The starting design was a 113-residue nanobody modelled against a BrnT family toxin from unclassified Demerecviridae. All structures and binding effects described here, however plausible, were computed and not measured.

Target sequence: MTEARLLANGDIELGQYCLSPHALQRFVERTGQPLEEIFDAIQDAHVDWDYPVKGEADHYAIRSGQMVFICKCVGAMHHIKTAVIAKAKKRRKKA

Starting nanobody: DVQLQASGGGSVQAGGSLRLSCVASQNISSFFGMGWYRQVPGSQRERVALIMQDISLYAGSVEGRFTISRDNAKNSIYLQMNNLKPEDSAVYYCRAEDYNGYWGQGTQVTVSS

This is the structural model for those sequences.
Amino acid sequence: MTEARLLANGDIELGQYCLSPHALQRFVERTGQPLEEIFDAIQDAHVDWDYPVKGEADHYAIRSGQMVFICKCVGAMHHIKTAVIAKAKKRRKKA
Amino acid sequence: DVQLQASGGGSVQAGGSLRLSCVASQNISSFFGMGWYRQVPGSQRERVALIMQDISLYAGSVEGRFTISRDNAKNSIYLQMNNLKPEDSAVYYCRAEDYNGYWGQGTQVTVSS
């Protein structure tokens, strides 16, 4: 299990990703999942090129099961901005 | 409007231990998380420990030496500080990590060489 760590600015570092405690609170509320499940999902997630990410060249989606996280690259760190529970079978068509 | 009371600070020699306590005026299970911060005069407050649900996180400078814990029955969080170093000297604050972020009163920790 990748260890989580507090960064100097108060954000939580989890591997190559970071997110705020406030964002985690929203993820718990939105998903109904315990924090440990959210951490595990982030660590196990894979890039989902089929998930629509509106208008953002520096944004992308990662997915673990039904959990989808919208990320933004800032330098070497990947900021998780939001999480959603993906609806079944709804995807962008492949390019 | 949560009232927080921090205590347990004091003076200790390097290598020693202290246990800080923070008692809240309302049920702490209503907060997503609670944390400990420290501040040296002239610097910004630094988050050193955070507990959310049953997950505890630490700043790298204190990991392995500090342990945050929660006792919902006593409406309290604690910070066990072991192997204290002079650079741990600061005023320590507790905080509820809800939307508005409630601060406790600070308690001074002084670690001598």
């Amino acid at each position: 299990m990748t260890e989580a760590r507090l960064l100097a600015n108060g954000d939580i570092e989890l591997g190559q990703y970071c997110l705020s405690p406030h964002a985690l609170q929203r993820f718990v509320e939105r998903t109904g999942q315990p924090l440990e499940e959210i951490f595990d999902a982030i660590q196990d997630a894979h890039v989902d090129w089929d998930y629509p990410v509106k208008g953002e060249a520096d944004h992308y989606a990662i997915r673990s099961g039904q959990m989808v996280f919208i990320c933004k690259c800032v330098g070497a760190m990947h900021h998780i901005k939001t999480a959603v529970i993906a609806k079944a079978k709804k995807r962008r068509k492949k390019a | 409007d949560v009232q927080l009371q921090a205590s347990g600070g004091g003076s200790v020699q390097a290598g020693g231990s202290l246990r800080l306590s923070c008692v809240a005026s309302q049920n702490i299970s209503s907060f997503f998380g609670m944390g400990w911060y420290r501040q040296v005069p002239g610097s910004q407050r630094e988050r050193v420990a955070l507990i959310m649900q049953d997950i505890s996180l630490y700043a790298g400078s204190v990991e392995g030496r500090f342990t945050i814990s929660r006792d919902n029955a006593k409406n309290s969080i604690y910070l066990q500080m072991n192997n204290l170093k002079p650079e741990d000297s600061a005023v320590y604050y507790c905080r509820a990590e809800d939307y508005n972020g409630y601060w406790g009163q600070g308690t001074q920790v002084t670690v001598s060489s």

Numbering is sequential along each chain and follows no antibody scheme. The nanobody sat mainly on its CDR2, with Leu50, Met52, Ile55 and Leu57 covering a hydrophobic surface formed by the target's strands (Leu6, Ile12) and helices (Pro21, Leu24, Leu35, Phe39). Phe32 of CDR1 lay against the helices. Binder residues Arg47, Gln53 and Tyr58 hydrogen bonded to the target backbone at Gly10, Leu35 and Leu6, respectively.

## Step 1: position 57

The mutation was leucine 57 to isoleucine in CDR2, where the leucine touched target Ala4, Leu6 and Ile12. For this mutation, predicted binding to the target was higher, and the variant became the current lead. Ile57 kept those contacts and added target Arg5 and Phe39. Branching closer to the backbone probably fitted the space between strand and helix better.

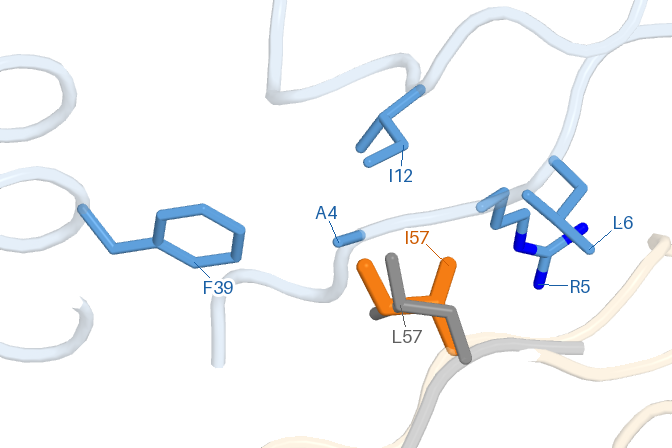
Leucine 57 to isoleucine, with the old side chain in gray, the new one in orange, and target Ala4, Arg5, Leu6, Ile12 and Phe39 in blue. The close-ups each come from a single predicted structure, whose polar contacts are dashed; the text follows the consensus of the predictions, so the two can differ.

## Step 2: position 58

Tyrosine 58 to isoleucine changed the CDR2 residue whose backbone paired with that of target Leu6. The variant showed far poorer predicted binding and was dropped. No reliable complex emerged. Isoleucine can form the same backbone hydrogen bond, so that contact did not explain the loss.

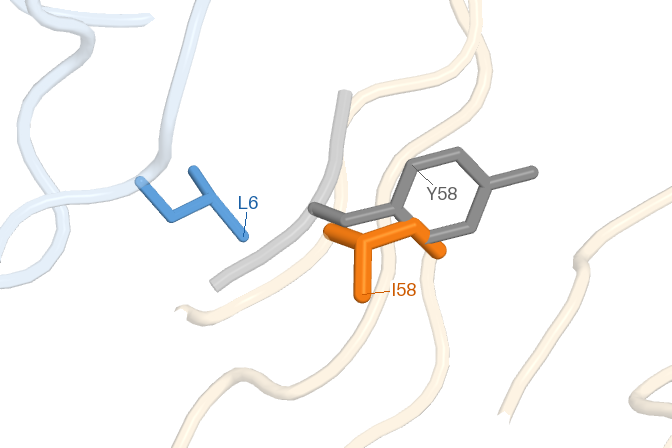
Tyrosine 58 to isoleucine, with target Leu6.

## Step 3: position 98

Aspartate 98 to leucine replaced a CDR3 residue that had no consistent contact with the target. In the model, the variant behaved as a binder roughly equivalent to the current lead, and it was not kept. Leu98 reached target Pro21, His22 and Gln25, but the extra packing brought no clear benefit here.

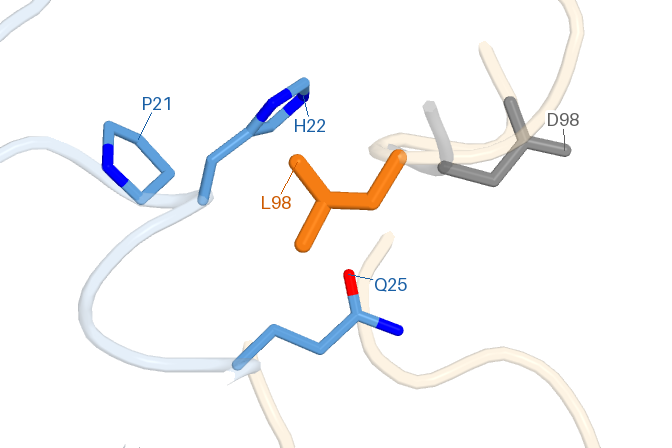
Aspartate 98 to leucine, with target Pro21, His22 and Gln25.

## Step 4: positions 32 and 55

This step paired phenylalanine 32 to isoleucine in CDR1 with isoleucine 55 to leucine in CDR2. Phe32 had rested on target Leu24, Gln25, Val28 and Leu35, and Ile55 on target Leu35, Glu36 and Phe39. For the pair, computed binding was far lower, and neither was kept. The nanobody could not be placed with confidence. Both replacements were hydrophobic, suggesting that size or shape mattered at one or both sites.

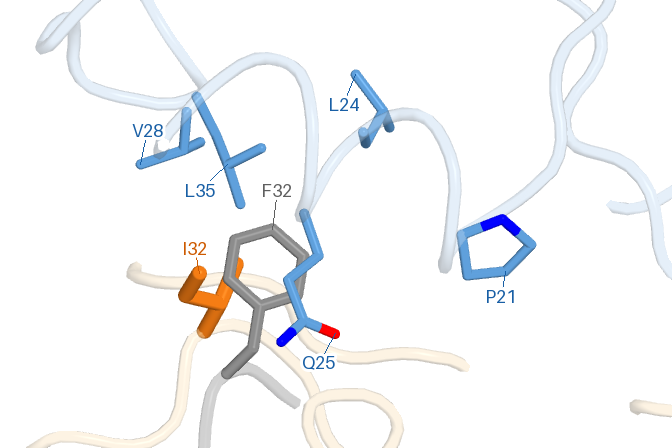
Phenylalanine 32 to isoleucine, with target Pro21, Leu24, Gln25, Val28 and Leu35.

## Step 5: positions 59 and 99

Alanine 59 to leucine in CDR2 came with tyrosine 99 to aspartate in CDR3. Ala59 had grazed target Leu6, and Tyr99 had hydrogen bonded to target Glu29. The variant showed better predicted binding and became the current lead. Leu59 settled against Leu6, while Asp99 had no stable partner. Fuller coverage of Leu6 was a plausible reason, though this step did not separate the two mutations.

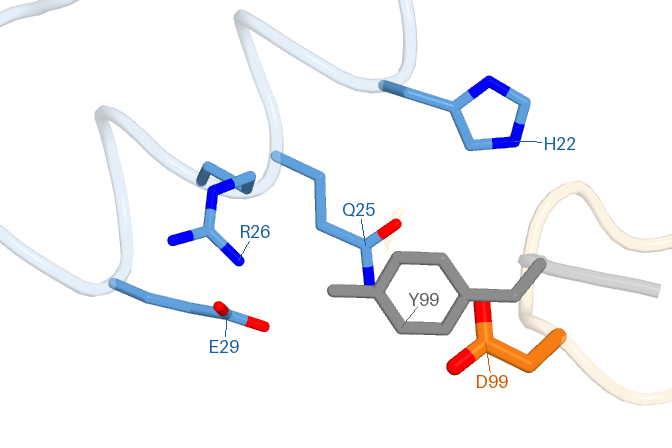
Tyrosine 99 to aspartate, with target His22, Gln25, Arg26 and Glu29.

## Step 6: positions 32, 53 and 59

The mutations were phenylalanine 32 to isoleucine, glutamine 53 to serine and leucine 59 to alanine. Phe32 had lain on the target's helices, while in CDR2 Gln53 had touched target Leu35 and bonded to its backbone, and Leu59 had covered target Leu6. The variant was predicted to behave as a severely compromised binder and was discarded. Its placement was uncertain. Shrinking three contacting side chains probably removed too much support; Ile32, shared with step 4, was suspect but never tested alone.

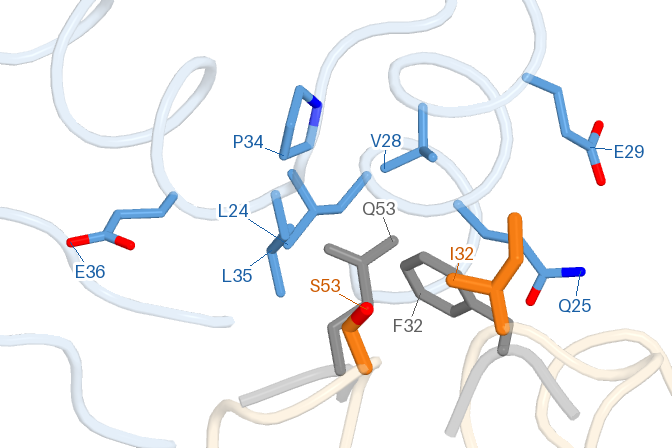
Phenylalanine 32 to isoleucine and glutamine 53 to serine, with target Leu24, Gln25, Val28, Glu29, Pro34, Leu35 and Glu36.

## Step 7: position 58

Tyrosine 58 to isoleucine was made again, now alongside Leu59 and Asp99. The tyrosine's backbone was still paired with target Leu6. For this mutation, modelled binding was higher, and it joined the current lead. Ile58 kept the backbone bond, binder Gly60 formed another to Leu6, and binder Arg47 reached target Pro21. Isoleucine favors an extended backbone and may have helped the strand pairing. Given step 2, any such benefit depended on the surrounding sequence, perhaps on neighboring Leu59.

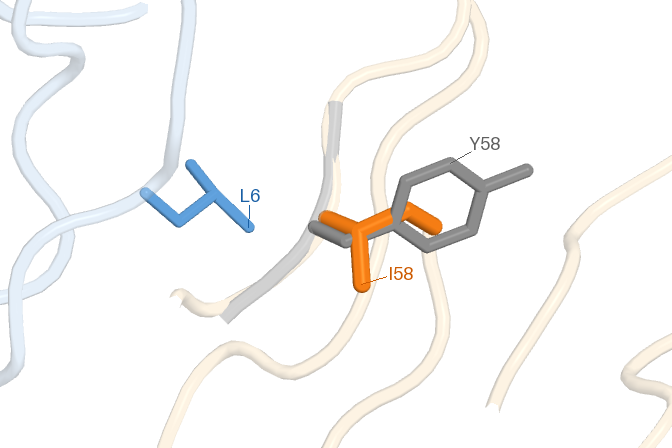
Tyrosine 58 to isoleucine, with target Leu6.

## Step 8: position 33

Glycine 33 to serine added a side chain at a CDR1 position with no lasting target contact. The variant showed poorer computed binding and was set aside. Ser33 did not engage the target either. Binder Asp98 gained a backbone hydrogen bond to target Gln25, while binder Leu50 lost target Leu6, so the effect was probably an indirect shift in fit.

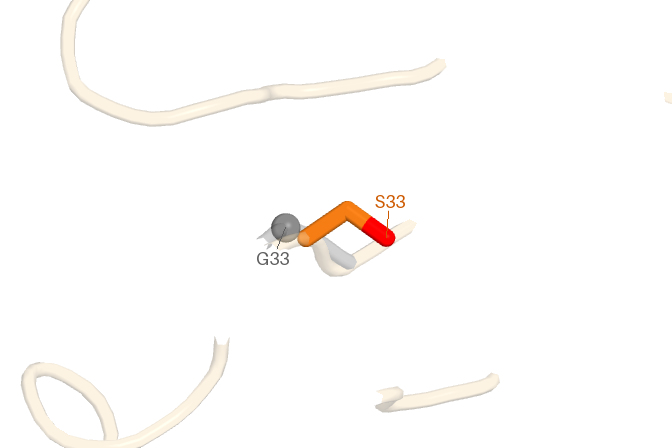
Glycine 33 to serine, with no target residue near enough to draw.

## Step 9: positions 97 and 98

Glutamate 97 to aspartate and aspartate 98 to leucine were combined in CDR3. Glu97 had no regular partner on the target, and Asp98 only brushed target Gln25. The variant behaved in the prediction much like the current lead, which stayed in place. Asp97 lightly touched Gln25, and Leu98 lay against target Pro21 and His22. As in step 3, reaching this helix was not sufficient.

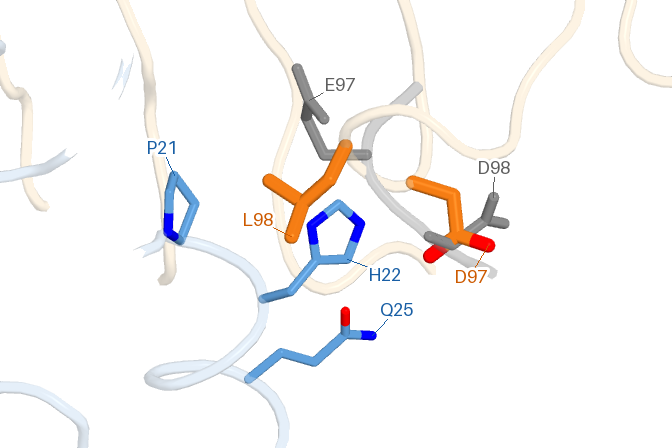
Glutamate 97 to aspartate and aspartate 98 to leucine, with the old binder laid onto the new pose beside target Pro21, His22 and Gln25.

## Step 10: position 56

Serine 56 to proline altered a CDR2 residue that made no persistent target contact. For this mutation, predicted binding was about steady, and it was not carried forward. Pro56 also stayed off the target, and binder Ile55 lost its contact with target Phe39. The loop apparently tolerated a more constrained backbone without profiting from it.

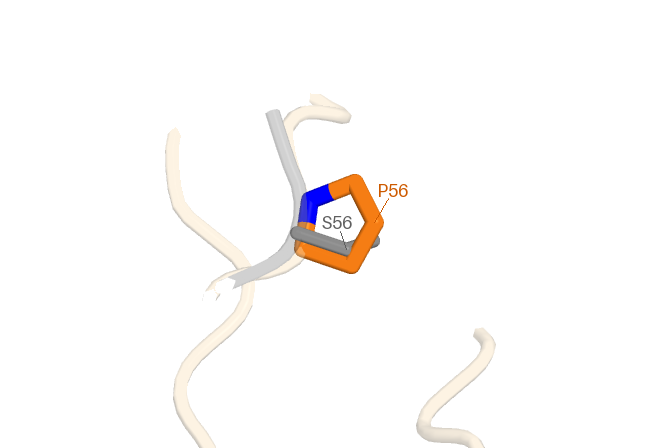
Serine 56 to proline, with no target residue near enough to draw.

## Step 11: positions 53, 57 and 99

This step combined glutamine 53 to tryptophan, isoleucine 57 to phenylalanine and aspartate 99 to leucine. Gln53 had bonded to the backbone of target Leu35, Ile57 had sat between the target's strands and Phe39, and Asp99 had lain near the like charge of target Glu29. The variant showed much poorer modelled binding and was dropped.

Trp53 touched target Val28 and Leu35 without the hydrogen bond, Phe57 lost target Arg5, and Leu99 only skimmed target His22. Binder Phe32 moved from target Leu24 and Val28 toward Pro21 and His22. The larger rings may have displaced the nanobody, but no single mutation could be blamed.

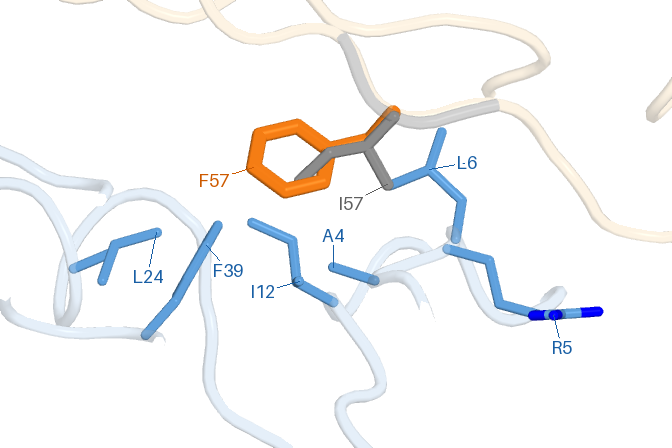
Isoleucine 57 to phenylalanine, with target Ala4, Arg5, Leu6, Ile12, Leu24 and Phe39.

## Step 12: positions 33, 97 and 98

Glycine 33 to serine, glutamate 97 to aspartate and aspartate 98 to leucine were made together. Of the old residues, only Asp98 had even grazed the target, at Gln25. The variant behaved as an improved binder in the model and became the current lead.

Leu98 lay against target Pro21 and His22, now with a backbone hydrogen bond to His22. Binder Met52 also reached Pro21, although Phe32 lost target Leu24 and Ile57 lost target Phe39. Ser33 and Asp97 made no firm contacts. On the same lead, the serine alone had hurt and the CDR3 pair had been neutral, so the gain belonged to the combination, perhaps because Ser33 helped position CDR3.

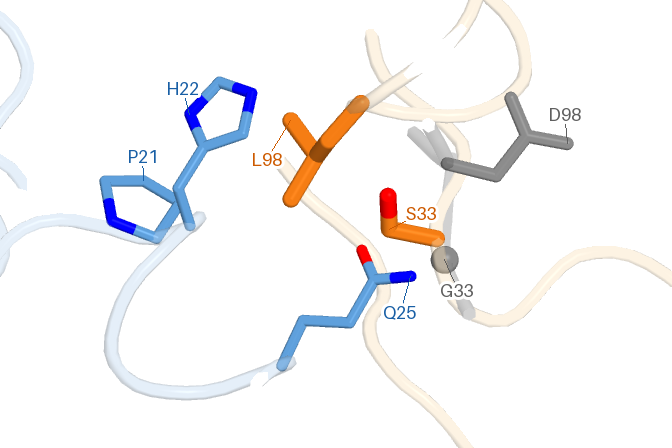
Aspartate 98 to leucine and glycine 33 to serine, with target Pro21, His22 and Gln25.

## Step 13: position 59

Leucine 59 to glutamate changed a CDR2 side chain resting on target Leu6. For this mutation, computed binding was lower, and the leucine stayed. Glu59 still touched Leu6, but a charged carboxylate was probably a poorer partner for that nonpolar surface.

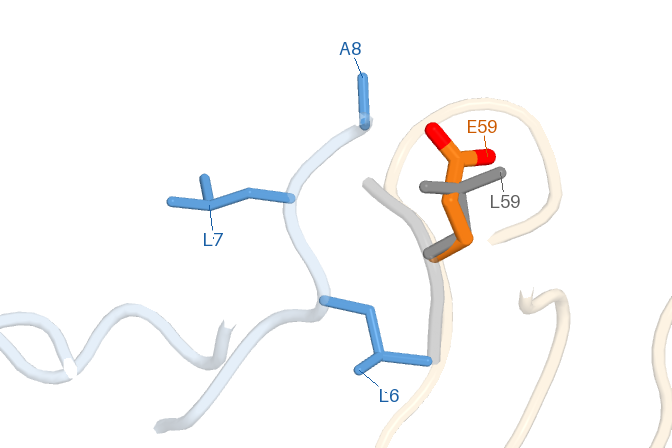
Leucine 59 to glutamate, with target Leu6, Leu7 and Ala8.

## Step 14: position 55

Isoleucine 55 to threonine replaced the CDR2 residue lying against target Leu35, Glu36 and Phe39. The variant showed far poorer predicted binding and was rejected. Thr55 traded that packing for a hydrogen bond to Glu36. In CDR3, Leu98 lost its bond to target His22, and Asp99 lost a salt bridge it had by then formed with target Arg26. The new polar contact apparently could not replace a hydrophobic anchor.

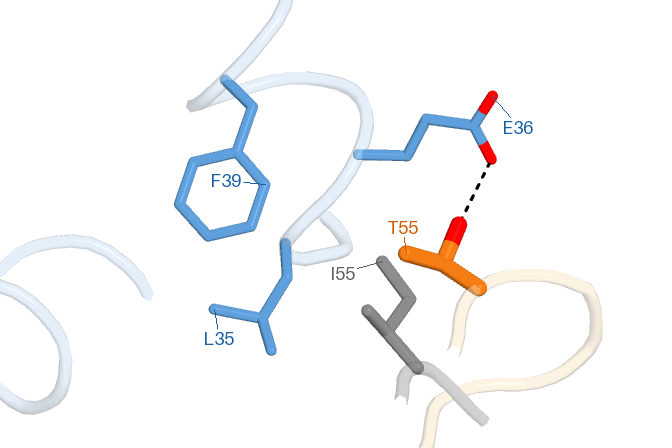
Isoleucine 55 to threonine, with target Leu35, Glu36 and Phe39.

## Step 15: positions 50, 52 and 59

The mutations, all in CDR2, were leucine 50 to proline, methionine 52 to valine and leucine 59 to glycine. On the target, Leu50 had touched Leu6 and Pro21, Met52 had touched Pro21 and Leu24, and Leu59 had touched Leu6. The variant was modelled as a badly compromised binder and was not kept. No dependable binding arrangement was found. Lost hydrophobic bulk or backbone distortion by proline could each have contributed.

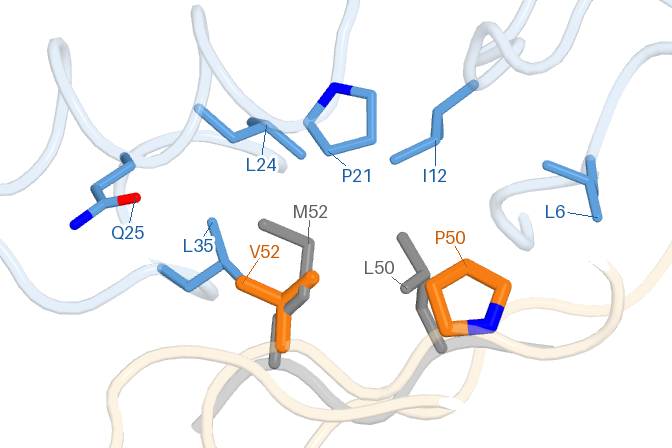
Methionine 52 to valine and leucine 50 to proline, with target Leu6, Ile12, Pro21, Leu24, Gln25 and Leu35.

## Step 16: position 99

Aspartate 99 to glycine changed a CDR3 residue that hydrogen bonded to target Gln25 and formed a salt bridge with Arg26, while lying near Glu29. For this mutation, predicted binding was much lower, and the aspartate stayed. Gly99 had no stable contact, and Leu98 came away from target Pro21 and His22, although Ile57 regained target Phe39. Losing the polar contacts while gaining flexibility probably loosened the loop.

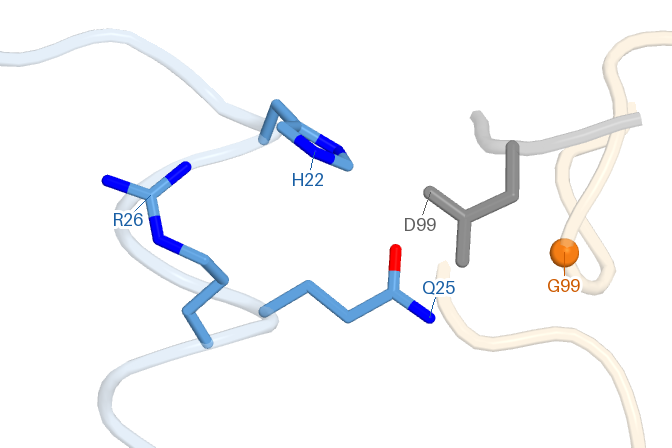
Aspartate 99 to glycine, with target His22, Gln25 and Arg26.

## Step 17: position 59

Leucine 59 to isoleucine moved the branch point of the CDR2 side chain on target Leu6. The variant showed poorer computed binding, and the current lead stood. Ile59 touched target Leu7 as well as Leu6, so the contacts alone did not explain the decline. Leucine's shape may simply have fitted better.

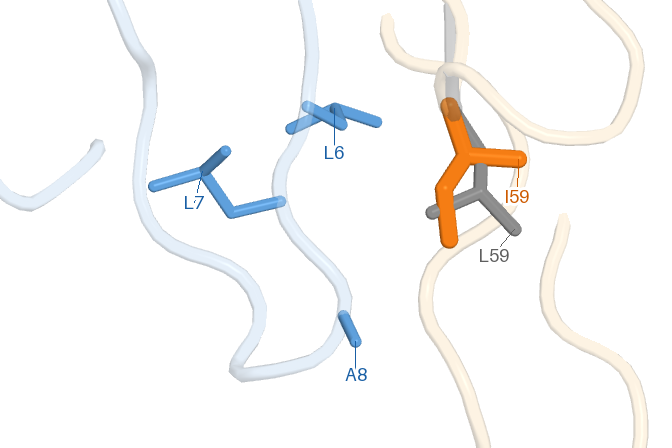
Leucine 59 to isoleucine, with target Leu6, Leu7 and Ala8.

## The resulting design

The best design came from step 12. It had a confidently modelled interface and far better predicted binding than the start, from which it differed by Ser33, Ile57, Ile58, Leu59, Asp97, Leu98 and Asp99.

Final nanobody: DVQLQASGGGSVQAGGSLRLSCVASQNISSFFSMGWYRQVPGSQRERVALIMQDISIILGSVEGRFTISRDNAKNSIYLQMNNLKPEDSAVYYCRADLDNGYWGQGTQVTVSS

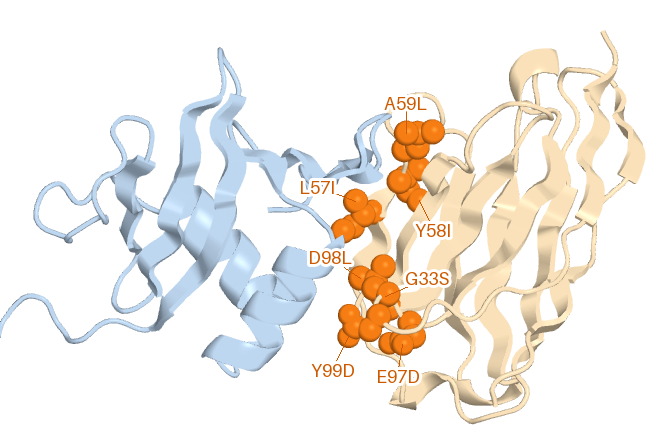
The whole final complex, with the target in pale blue, the binder in pale orange and the side chains that differ from the start as orange spheres.

## What the target wanted

The predictions favored hydrophobic coverage and backbone pairing around target Leu6. Binder Arg47, Leu50, Ile57 and Leu59 surrounded it, while the backbones of Ile58 and Gly60 bonded to it and Glu63 formed a salt bridge with target Arg5. Shape mattered: isoleucine beat leucine at 57, and the reverse held at 59.

Against the target's helices, the favored binder kept aromatic Phe32, hydrophobic Met52 and Ile55, and the hydrogen bond from Gln53 to target Leu35. In CDR3, it placed nonpolar Leu98 on target Pro21 and His22, and acidic Asp99 by target Gln25 and Arg26.

The predictions argued against threonine at 55, glutamate at 59 and glycine at 99, and against shrinking or enlarging several interface side chains at once. Added contacts did not guarantee a gain. Ile58 was favored only once Leu59 and Asp99 were present, and Ser33 only with Asp97 and Leu98, so both were best kept with those partners.